Q: The target is the DUF2750 domain-containing protein from Capnocytophaga, with this sequence:
MQQELLDSYYHFIREVVTTQTVYCLRDVQSEYVAACTSNDFVSQDQEEEVGVFVFWSEKEAAEACQKEEWEEYKVDEIPLSEFMEEWCLDMYQDDIVAGINFSSDLYGYEESALELLKTLIDEVEVQRVSLSFNSFTSLDDLKEYVKENEIE
The starting design is an antibody Fv, a heavy-chain and a light-chain variable domain:
VH: QVQLVQSGGEVKKPGASVKVSCKASGYGTRHLRVSWVRQAPGQGLEWMGWIKLNNGETKYAQKVQGRVSMTIDTHTSTANMELRSLRSDDTAVYYCAKMKFKWYVNFRDPVLDVWGQGTTVTVSS VL: DVVMTQSPLSLPVTLGQPASISCRSSQSLLHSNGNNYLSWFQQRPGQSPRRLIYKASNRLSGVPDRFSGSGSGTDFTLKISRVEAEDVGVYYCMQTVEETPTFGGGTKVEIK

Computed backbone of the complex, before any changes:
């Protein structure tokens, strides 16, 4: 395991829970988020490449990646509650993994969207942060939903 | 894992409306995206649109825009498709299908991987 | 909309013989990322469609290896190396290079 990638991943976890903000790069016209093909994952049906959506804990880290195919993308913000209840669950449904805190080399830690969500829930509990959700009544409601989805 | 079960067949007169239901069961259905595809007798498949079960977001095909409404019942994990102002050429088997997007750089690829059993709608005078 | 044209519309085949189905699109299905976004579906009599091939040439898990897809750009082919009785049905190509998916008109495979 590359220790630098893992350190950067846990930095993301702690920081986004503290600030309640996740950064992404978004194409202005299509509104697509910055994406690439996974180096580490294959799809659940085992026949297709896996897409990666990329997220950052700091605006400046996202800005360092505005190059190559993402040169014309703009930094955008996602509230942590929305990231958890919408993005992570949508990504899991679509077999999309999360790329976390990619460096300016356009490379970084990749993780299952459901596992990322579990880790974020744990950190929210550790920091004792209060979050409001639109689709779930509470963090415990979201946590229970995640447990039900672990059976695959 | 996800299964889609559709409502029964219907016979309608021109000018009427029809509502076809598609119930999703299994794990992970809250964020499911459901596509509707129809197939007229002896014809090919025609995509009609999709709805997302968690928030009701929709996309309609241009050919049916204005006549179709897709709605959700989140408590029962059910997608509904209503087609209004029926014409004889709306006679078809209507399928719901689980849809996901495979994402690539600057592109998303819709994939239809689990289909309902189909619902026959007959429009006749 | 991208128009998908299949040929032949009807394909009677003797058991154990090869079958070949053509699909042509009104515009290129080759994306700048190097992939052709063309799928093949099988619909057996009385059944819902089933996806066989994605990205022009990749079989899904559980699809017999007698099925193969080929082609690029605007011209695509589905081949069955040795037709079996269970292969009877209608075969559709579908493009997804644009947001609105479109299907070919279908090719009915029958045992003669």
């Amino acid at each position: 395991m590359q220790q630098e990638l893992l350190d950067s991943y846990y930095h993301f976890i702690r920081e986004v829970v503290t600030t309640q903000t996740v950064y992404c790069l978004r194409d202005v016209q299509s509104e697509y988020v910055a994406a690439c093909t996974s180096n580490d994952f294959v799809s659940q049906d085992q026949e297709e490449e896996v897409g990666v959506f990329v997220f950052w804990s700091e605006k400046e880290a996202a800005e360092a990646c505005q190059k190559e195919e993402w040169e014309e993308y703009k930094v955008d913000e996602i509230p942590l509650s929305e990231f958890m209840e919408e993005w992570c669950l949508d990504m899991y449904q679509d077999d999309i993994v999360a790329g976390i805190n990619f460096s300016s080399d356009l490379y970084g830690y990749e993780e299952s969207a459901l596992e990322l969500l579990k880790t974020l829930i744990d950190e929210v509990e550790v920091q004792r942060v209060s979050l409001s959700f639109n689709s779930f009544t509470s963090l415990d409601d979201l946590k229970e939903y995640v447990k039900e989805n672990e059976i695959e | 894992q996800v299964q889609l079960v559709q409502s029964g067949g219907e016979v309608k007169k021109p000018g009427a409306s029809v509502k076809v239901s598609c119930k999703a069961s299994g794990y992970g259905t809250r964020h499911l995206r459901v596509s509707w595809v129809r197939q007229a007798p002896g014809q090919g498949l025609e995509w009609m649109g999709w709805i997302k079960l968690n928030n009701g977001e929709t996309k309609y095909a241009q050919k049916v825009q204005g006549r179709v409404s897709m709605t959700i019942d989140t408590h029962t994990s059910t997608a509904n498709m209503e087609l209004r102002s029926l014409r004889s050429d709306d006679t078809a088997v209507y399928y719901c299908a689980k849809m996901k997007f495979k994402w690539y750089v600057n592109f998303r690829d819709p994939v239809l991987d689990v289909w309902g059993q189909g619902t026959t709608v007959t429009v006749s005078s | 909309d991208v128009v998908m044209t299949q040929s032949p519309l009807s394909l009677p085949v003797t058991l154990g013989q090869p079958a070949s189905i053509s699909c042509r699109s009104s515009q290129s299905l080759l994306h700048s990322n190097g992939n052709n976004y063309l799928s093949w579906f099988q619909q057996r009599p009385g059944q819902s469609p089933r996806r066989l091939i994605y990205k022009a040439s990749n079989r899904l898990s559980g699809v017999p290896d007698r099925f193969s897809g080929s082609g690029s750009g605007t011209d695509f082919t589905l081949k069955i190396s040795r037709v079996e009785a269970e292969d009877v049905g209608v075969y559709y190509c579908m493009q997804t290079v644009e947001e609105t998916p479109t299907f070919g008109g279908g090719t009915k495979v029958e045992i003669k």

A: Every structure here is computed, and so is every outcome: where this conversation speaks of an effect on binding, it means a prediction, not a measurement.

Q: With residues numbered sequentially along each chain, take heavy-chain His31, in CDR-H1. Its side chain hydrogen-bonds to the backbone of the target's Glu85 and to Asp90, and it packs against the target's Leu89. What does the mutation H31K do?

A: The candidate ranks worse, so the starting design remains the running best. The model finds no reliable placement for Lys31, so its new contacts cannot be read. A likely reason is that lysine, though its positive charge might seem welcome beside Asp90, lacks histidine's aromatic ring for packing on Leu89.

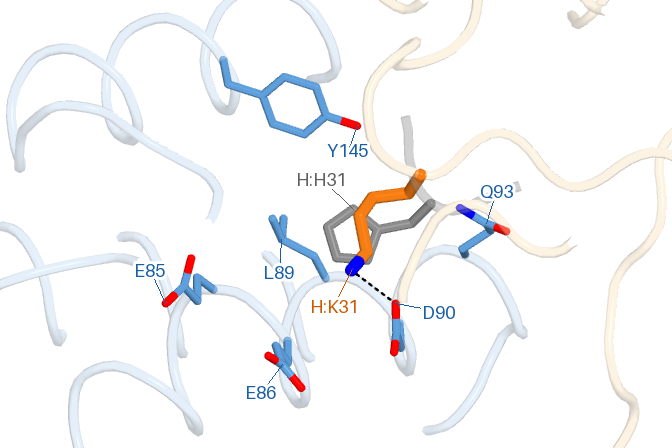
Close-up of heavy-chain H31K, with the old side chain in gray, the new one in orange, and target residues including Glu85, Leu89 and Asp90 in blue. In every panel, a dashed line is a polar contact in that particular model; the text counts only contacts that most of the models share.

Q: Heavy-chain Asn106 sits in CDR-H3 and hydrogen-bonds to the target's Tyr73. What if it becomes leucine, N106L?

A: Predicted binding is reduced, and the running best stays as it was. The interface around Leu106 is not modelled with confidence. Leucine is nonpolar and cannot replace the side-chain hydrogen bond that asparagine can offer, which may be part of the cost.

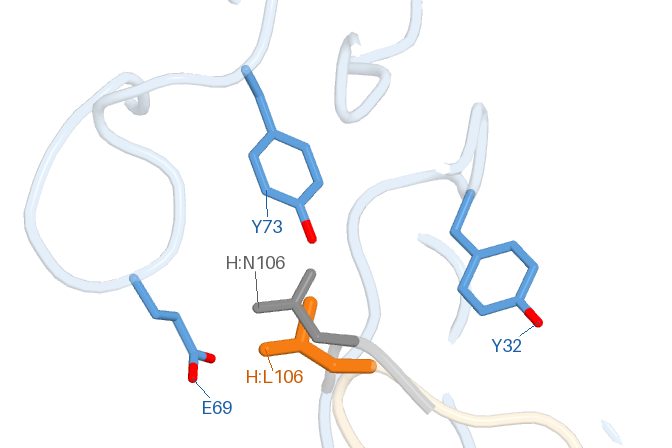
Close-up of heavy-chain N106L, with the target's Tyr32, Glu69 and Tyr73.

Q: Next is heavy-chain Leu32, in CDR-H1, which makes only slight contact with the target's Gln93. How does L32Y fare?

A: It is predicted to bind far more weakly than the running best, which is kept. No dependable arrangement emerges for Tyr32. Tyrosine is larger than leucine and carries a polar hydroxyl, so the inference is that this spot has little tolerance for the change. The leucine's faint contact with the target does not by itself explain so large a drop.

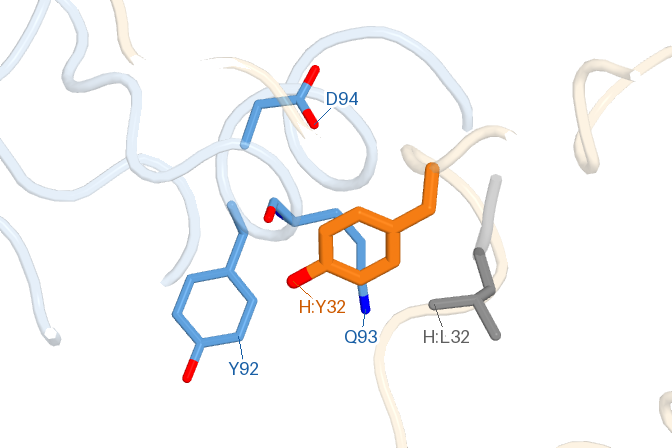
Close-up of heavy-chain L32Y, with the variant laid onto the earlier design's pose beside the target's Tyr92, Gln93 and Asp94.

Q: Heavy-chain Phe101, in CDR-H3, makes a hydrogen bond to the target's Asp94 through its backbone, not its side chain. Does F101N matter, then?

A: Yes: the candidate ranks far worse, and the running best is unchanged. The model cannot place Asn101 with any certainty. Since asparagine also has a backbone that could form such a bond, the result suggests that the large aromatic side chain matters too, although the listed contacts do not show how.

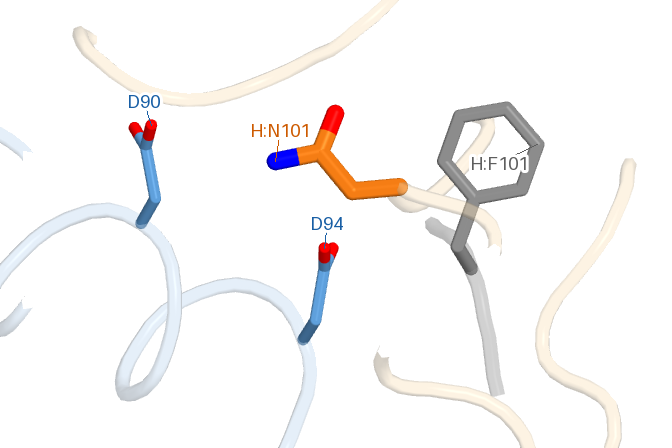
Close-up of heavy-chain F101N, with the variant laid onto the earlier design's pose beside the target's Asp90 and Asp94.

Q: Heavy-chain Gly28 in CDR-H1 has no side chain, and its backbone hydrogen-bonds to the target's Asn149. What happens with G28E?

A: Predicted binding is essentially unchanged, so the mutation is not carried forward. Glu28 keeps the backbone bond to Asn149, packs against the target's Tyr92 and Tyr145, and hydrogen-bonds to Tyr145. Elsewhere, light-chain Glu99 gains a hydrogen bond to the target's Tyr32, while heavy-chain Phe101 loses its backbone bond to Asp94. The gains may be offset by that loss; extra contacts do not guarantee a better design.

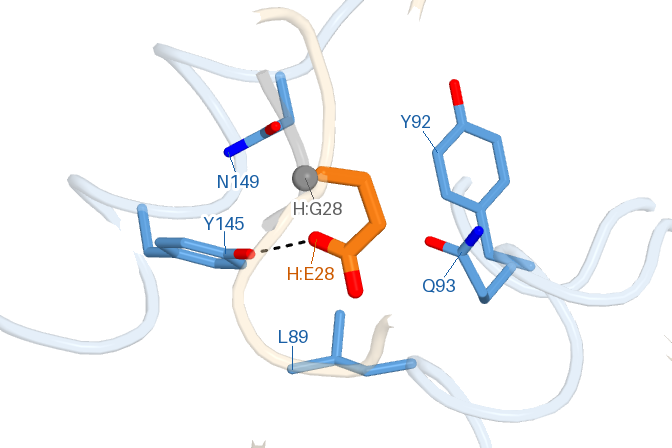
Close-up of heavy-chain G28E, with target residues including Tyr92, Tyr145 and Asn149.

Q: Heavy-chain Asn54, in CDR-H2, hydrogen-bonds to the target's Glu86. N54R would put a positive charge near that acid. Is it an improvement?

A: No, this mutation is predicted to impair binding, and the running best keeps Asn54. Arg54 has no trustworthy modelled position, so there is no sign of a salt bridge to Glu86. Arginine is much bulkier than asparagine, and its size may outweigh any benefit from opposite charge.

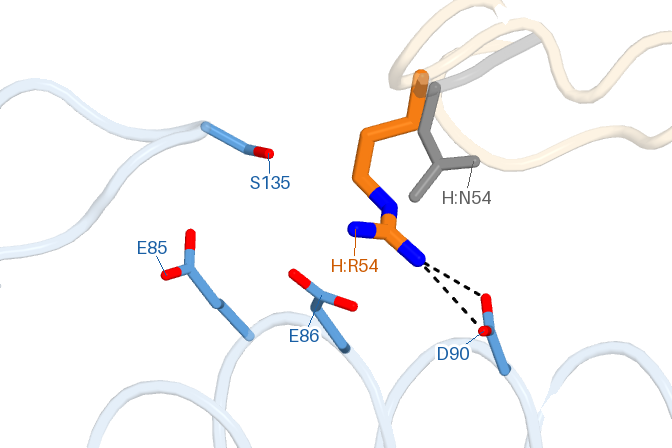
Close-up of heavy-chain N54R, with the target's Glu85, Glu86, Asp90 and Ser135.

Q: Heavy-chain Arg30, in CDR-H1, uses its side chain to hydrogen-bond to the backbone of the target's Ser135, and it packs against Phe136 and Tyr145. What does R30G cost, if anything?

A: The candidate ranks worse, leaving the running best in place. The predicted interface becomes uncertain around Gly30. Glycine has no side chain with which to replace arginine's packing or its bond to Ser135, and that is the likely reason.

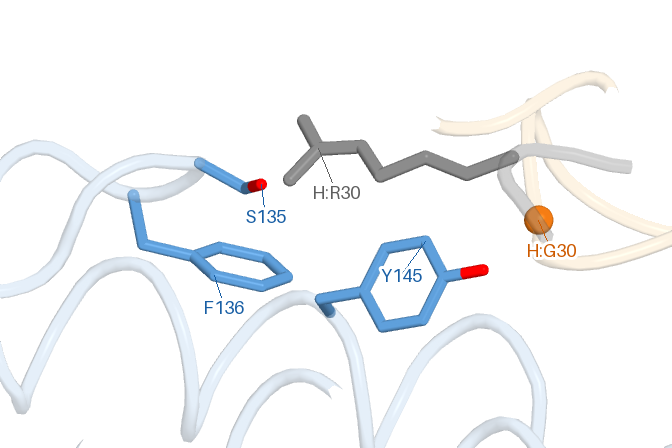
Close-up of heavy-chain R30G, with the target's Ser135, Phe136 and Tyr145.

Q: Back to heavy-chain His31, which still contacts the target's Glu85, Leu89 and Asp90 in the running best. This time the replacement is neutral and polar: H31Q.

A: Again the candidate is predicted to bind more weakly, and His31 stays. The model is unsure where Gln31 goes. Glutamine can hydrogen-bond but, like lysine, has no aromatic ring, so losing the ring is an explanation that fits both variants.

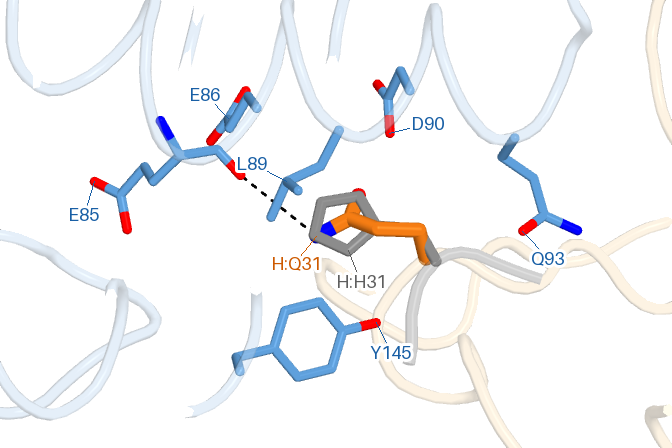
Close-up of heavy-chain H31Q, with target residues including Glu85, Leu89 and Asp90.

Q: On the light-chain, Arg59 lies in CDR-L2 and has no lasting contact with the target. How does R59L compare?

A: It ranks about level with the running best, which is retained. Leu59 only grazes the target's Glu47, while heavy-chain Tyr104 now packs against Glu49. With so little contact before or after, this position probably has little direct influence on the interface.

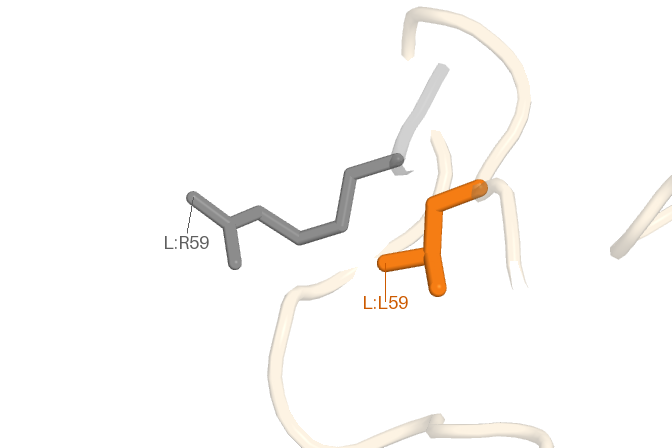
Close-up of light-chain R59L, where no target residue is close enough to be drawn.

Q: Heavy-chain Asn106 comes up once more, still hydrogen-bonded to the target's Tyr73. Is isoleucine, N106I, any different from leucine?

A: It is different in degree: predicted binding is much reduced, where leucine's penalty is plain but smaller. The running best is still the starting design. Ile106 cannot be placed reliably either. Both replacements are nonpolar and give up asparagine's hydrogen-bonding side chain, which may account for the shared direction; the contacts do not explain why isoleucine fares worse.

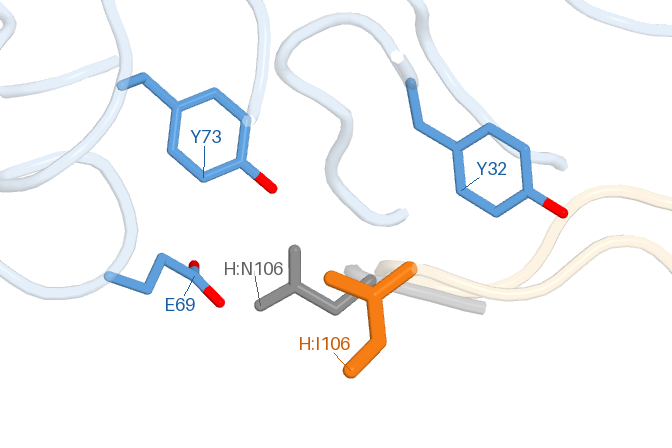
Close-up of heavy-chain N106I, with the target's Tyr32, Glu69 and Tyr73.

Q: Heavy-chain Lys100, in CDR-H3, forms a salt bridge with the target's Asp95 and packs against Asp94. K100R keeps the positive charge. Does it keep the binding?

A: Not according to the prediction: the candidate ranks worse, and Lys100 is kept. Arg100 gets no well-defined pose, so whether the salt bridge survives is unclear. As both side chains are positively charged, charge alone seems insufficient here; arginine's larger end group may suit the site less well.

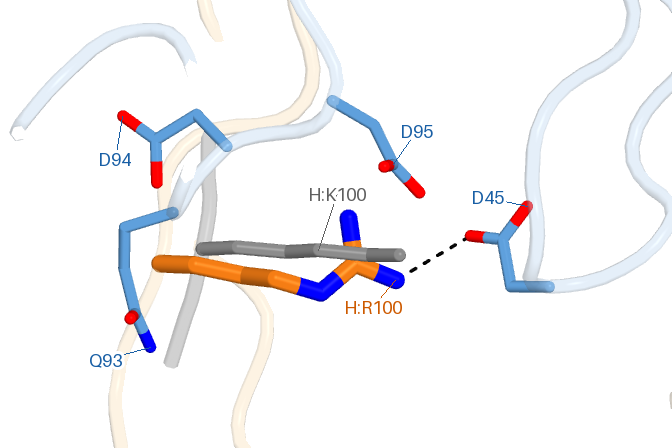
Close-up of heavy-chain K100R, with the target's Asp45, Gln93, Asp94 and Asp95.

Q: Heavy-chain Asp113 is also in CDR-H3, but has no steady contact with the target. What does D113E do, given that it keeps the negative charge and adds only a little length?

A: The candidate ranks better and becomes the running best, so Glu113 is carried forward. Glu113 does not steadily touch the target either. The one contact gained is elsewhere, a hydrogen bond from the backbone of heavy-chain His31 to the target's Tyr145. An indirect effect is possible, but the contacts do not really explain the gain.

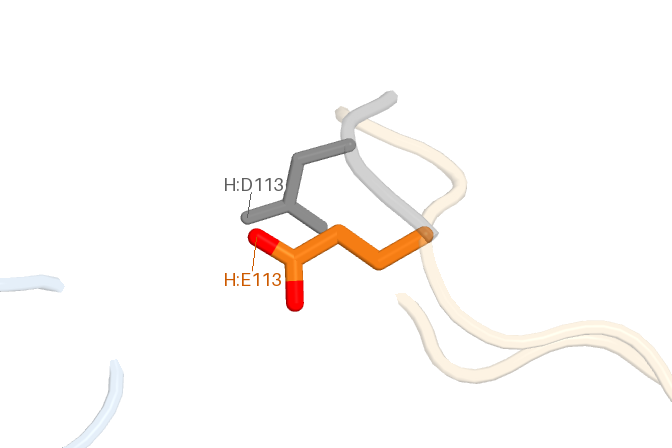
Close-up of heavy-chain D113E, where no target residue is close enough to be drawn.

Q: In this new running best, heavy-chain Arg30 bonds to the backbone of the target's Ser135, packs against Phe136 and Tyr145, forms a salt bridge with Asp141, and makes a backbone hydrogen bond to Tyr145. Can lysine stand in, as R30K?

A: It is predicted to impair binding, so the running best keeps Arg30. Lys30 retains the contacts with Ser135, Phe136 and Tyr145 but not the salt bridge with Asp141. Other contacts shift as well: heavy-chain Lys100 and Lys102 gain salt bridges with the target's Asp45, while heavy-chain Arg33 loses its salt bridge with Asp90. Losing the Asp141 contact may contribute, and glycine at this position could not make it either.

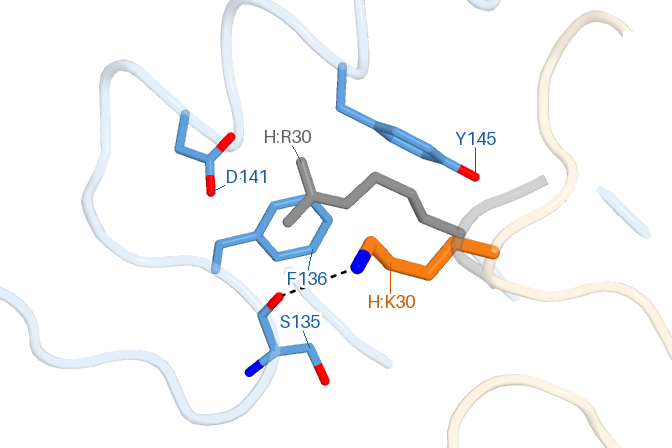
Close-up of heavy-chain R30K, with the target's Ser135, Phe136, Asp141 and Tyr145.

Q: Heavy-chain Arg108, in CDR-H3, packs against the target's Tyr32. What follows from replacing it with an uncharged, nonpolar residue, R108M?

A: Predicted binding is greatly improved, and the candidate, with Met108 added to Glu113, is the new running best. Met108 still packs against Tyr32 and now reaches Phe53 and Ile96 too. Nearby, heavy-chain Trp103 gains packing on the target's Thr37 and Val50. The likely reason is that a nonpolar side chain suits this largely hydrophobic patch better than a charged one.

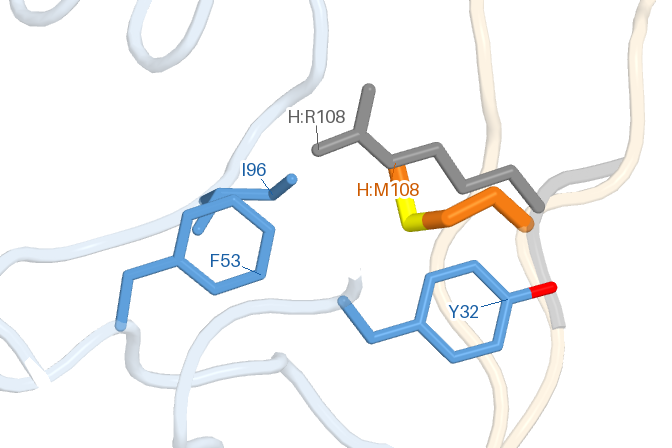
Close-up of heavy-chain R108M, with the target's Tyr32, Phe53 and Ile96.

Q: Heavy-chain Tyr27, in CDR-H1, packs against the target's Glu148 in the running best. How does Y27E do there?

A: It ranks about the same, so Tyr27 stays. Glu27 makes only light contact with Glu148 and Asn149. Two negative charges facing each other are not an obvious match, yet the prediction shows no clear penalty, which suggests that Tyr27's packing contributes little.

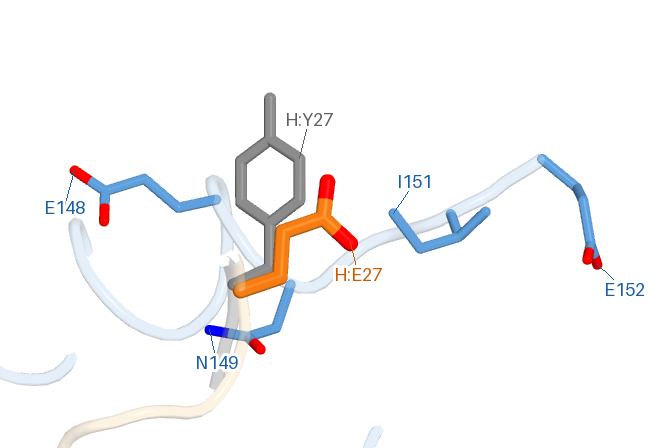
Close-up of heavy-chain Y27E, with the target's Glu148, Asn149, Ile151 and Glu152.

Q: Which design is the overall best, then?

A: It is the one carrying heavy-chain D113E and R108M, and it ranks far better than the starting design. Its sequence is:
VH: QVQLVQSGGEVKKPGASVKVSCKASGYGTRHLRVSWVRQAPGQGLEWMGWIKLNNGETKYAQKVQGRVSMTIDTHTSTANMELRSLRSDDTAVYYCAKMKFKWYVNFMDPVLEVWGQGTTVTVSS VL: DVVMTQSPLSLPVTLGQPASISCRSSQSLLHSNGNNYLSWFQQRPGQSPRRLIYKASNRLSGVPDRFSGSGSGTDFTLKISRVEAEDVGVYYCMQTVEETPTFGGGTKVEIK

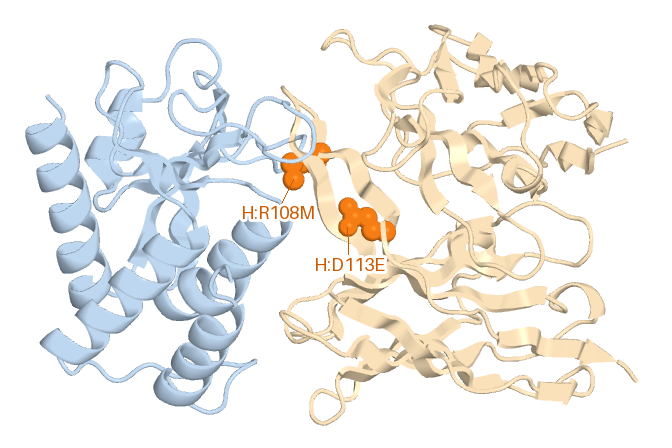
The whole final complex, with the target in pale blue, the binder in pale orange, and the changed heavy-chain side chains, Met108 and Glu113, as orange spheres.

Q: What does this target want from a binder?

A: The predictions favor a nonpolar center surrounded by well-placed positive charge. At the center, heavy-chain Trp103 packs against the target's Ala35, Cys36, Thr37, Val50, Gly51, Phe53 and Ile96, with Met108 beside it on Tyr32, Phe53 and Ile96. Trp103 is never varied, so its importance is inferred from its contacts. At 108, a flexible nonpolar side chain is favored over arginine.

Around that center the target is rich in acids. Heavy-chain Arg33 and Lys52 pair with Asp90, Arg33 also with Asp94, Lys100 with Asp95, and light-chain Lys55 with Glu48. Positive charge fits here, but the exact residue matters: arginine is disfavored at 100, and lysine at 30, where arginine reaches Ser135, Phe136, Tyr145 and Asp141. Adding charge near an acid is no sure gain either, as H31K and N54R show.

Other heavy-chain positions look best left alone. His31 is favored over lysine and glutamine, Leu32 over tyrosine, and Phe101 over asparagine. Asn106 is favored over leucine and isoleucine, although its bond to Tyr73 is not among the final design's main contacts, so its role is less certain. Positions 27 and 28, and light-chain 59, tolerate the single changes tried there. Glu113 is favored over aspartate for reasons the contacts leave open.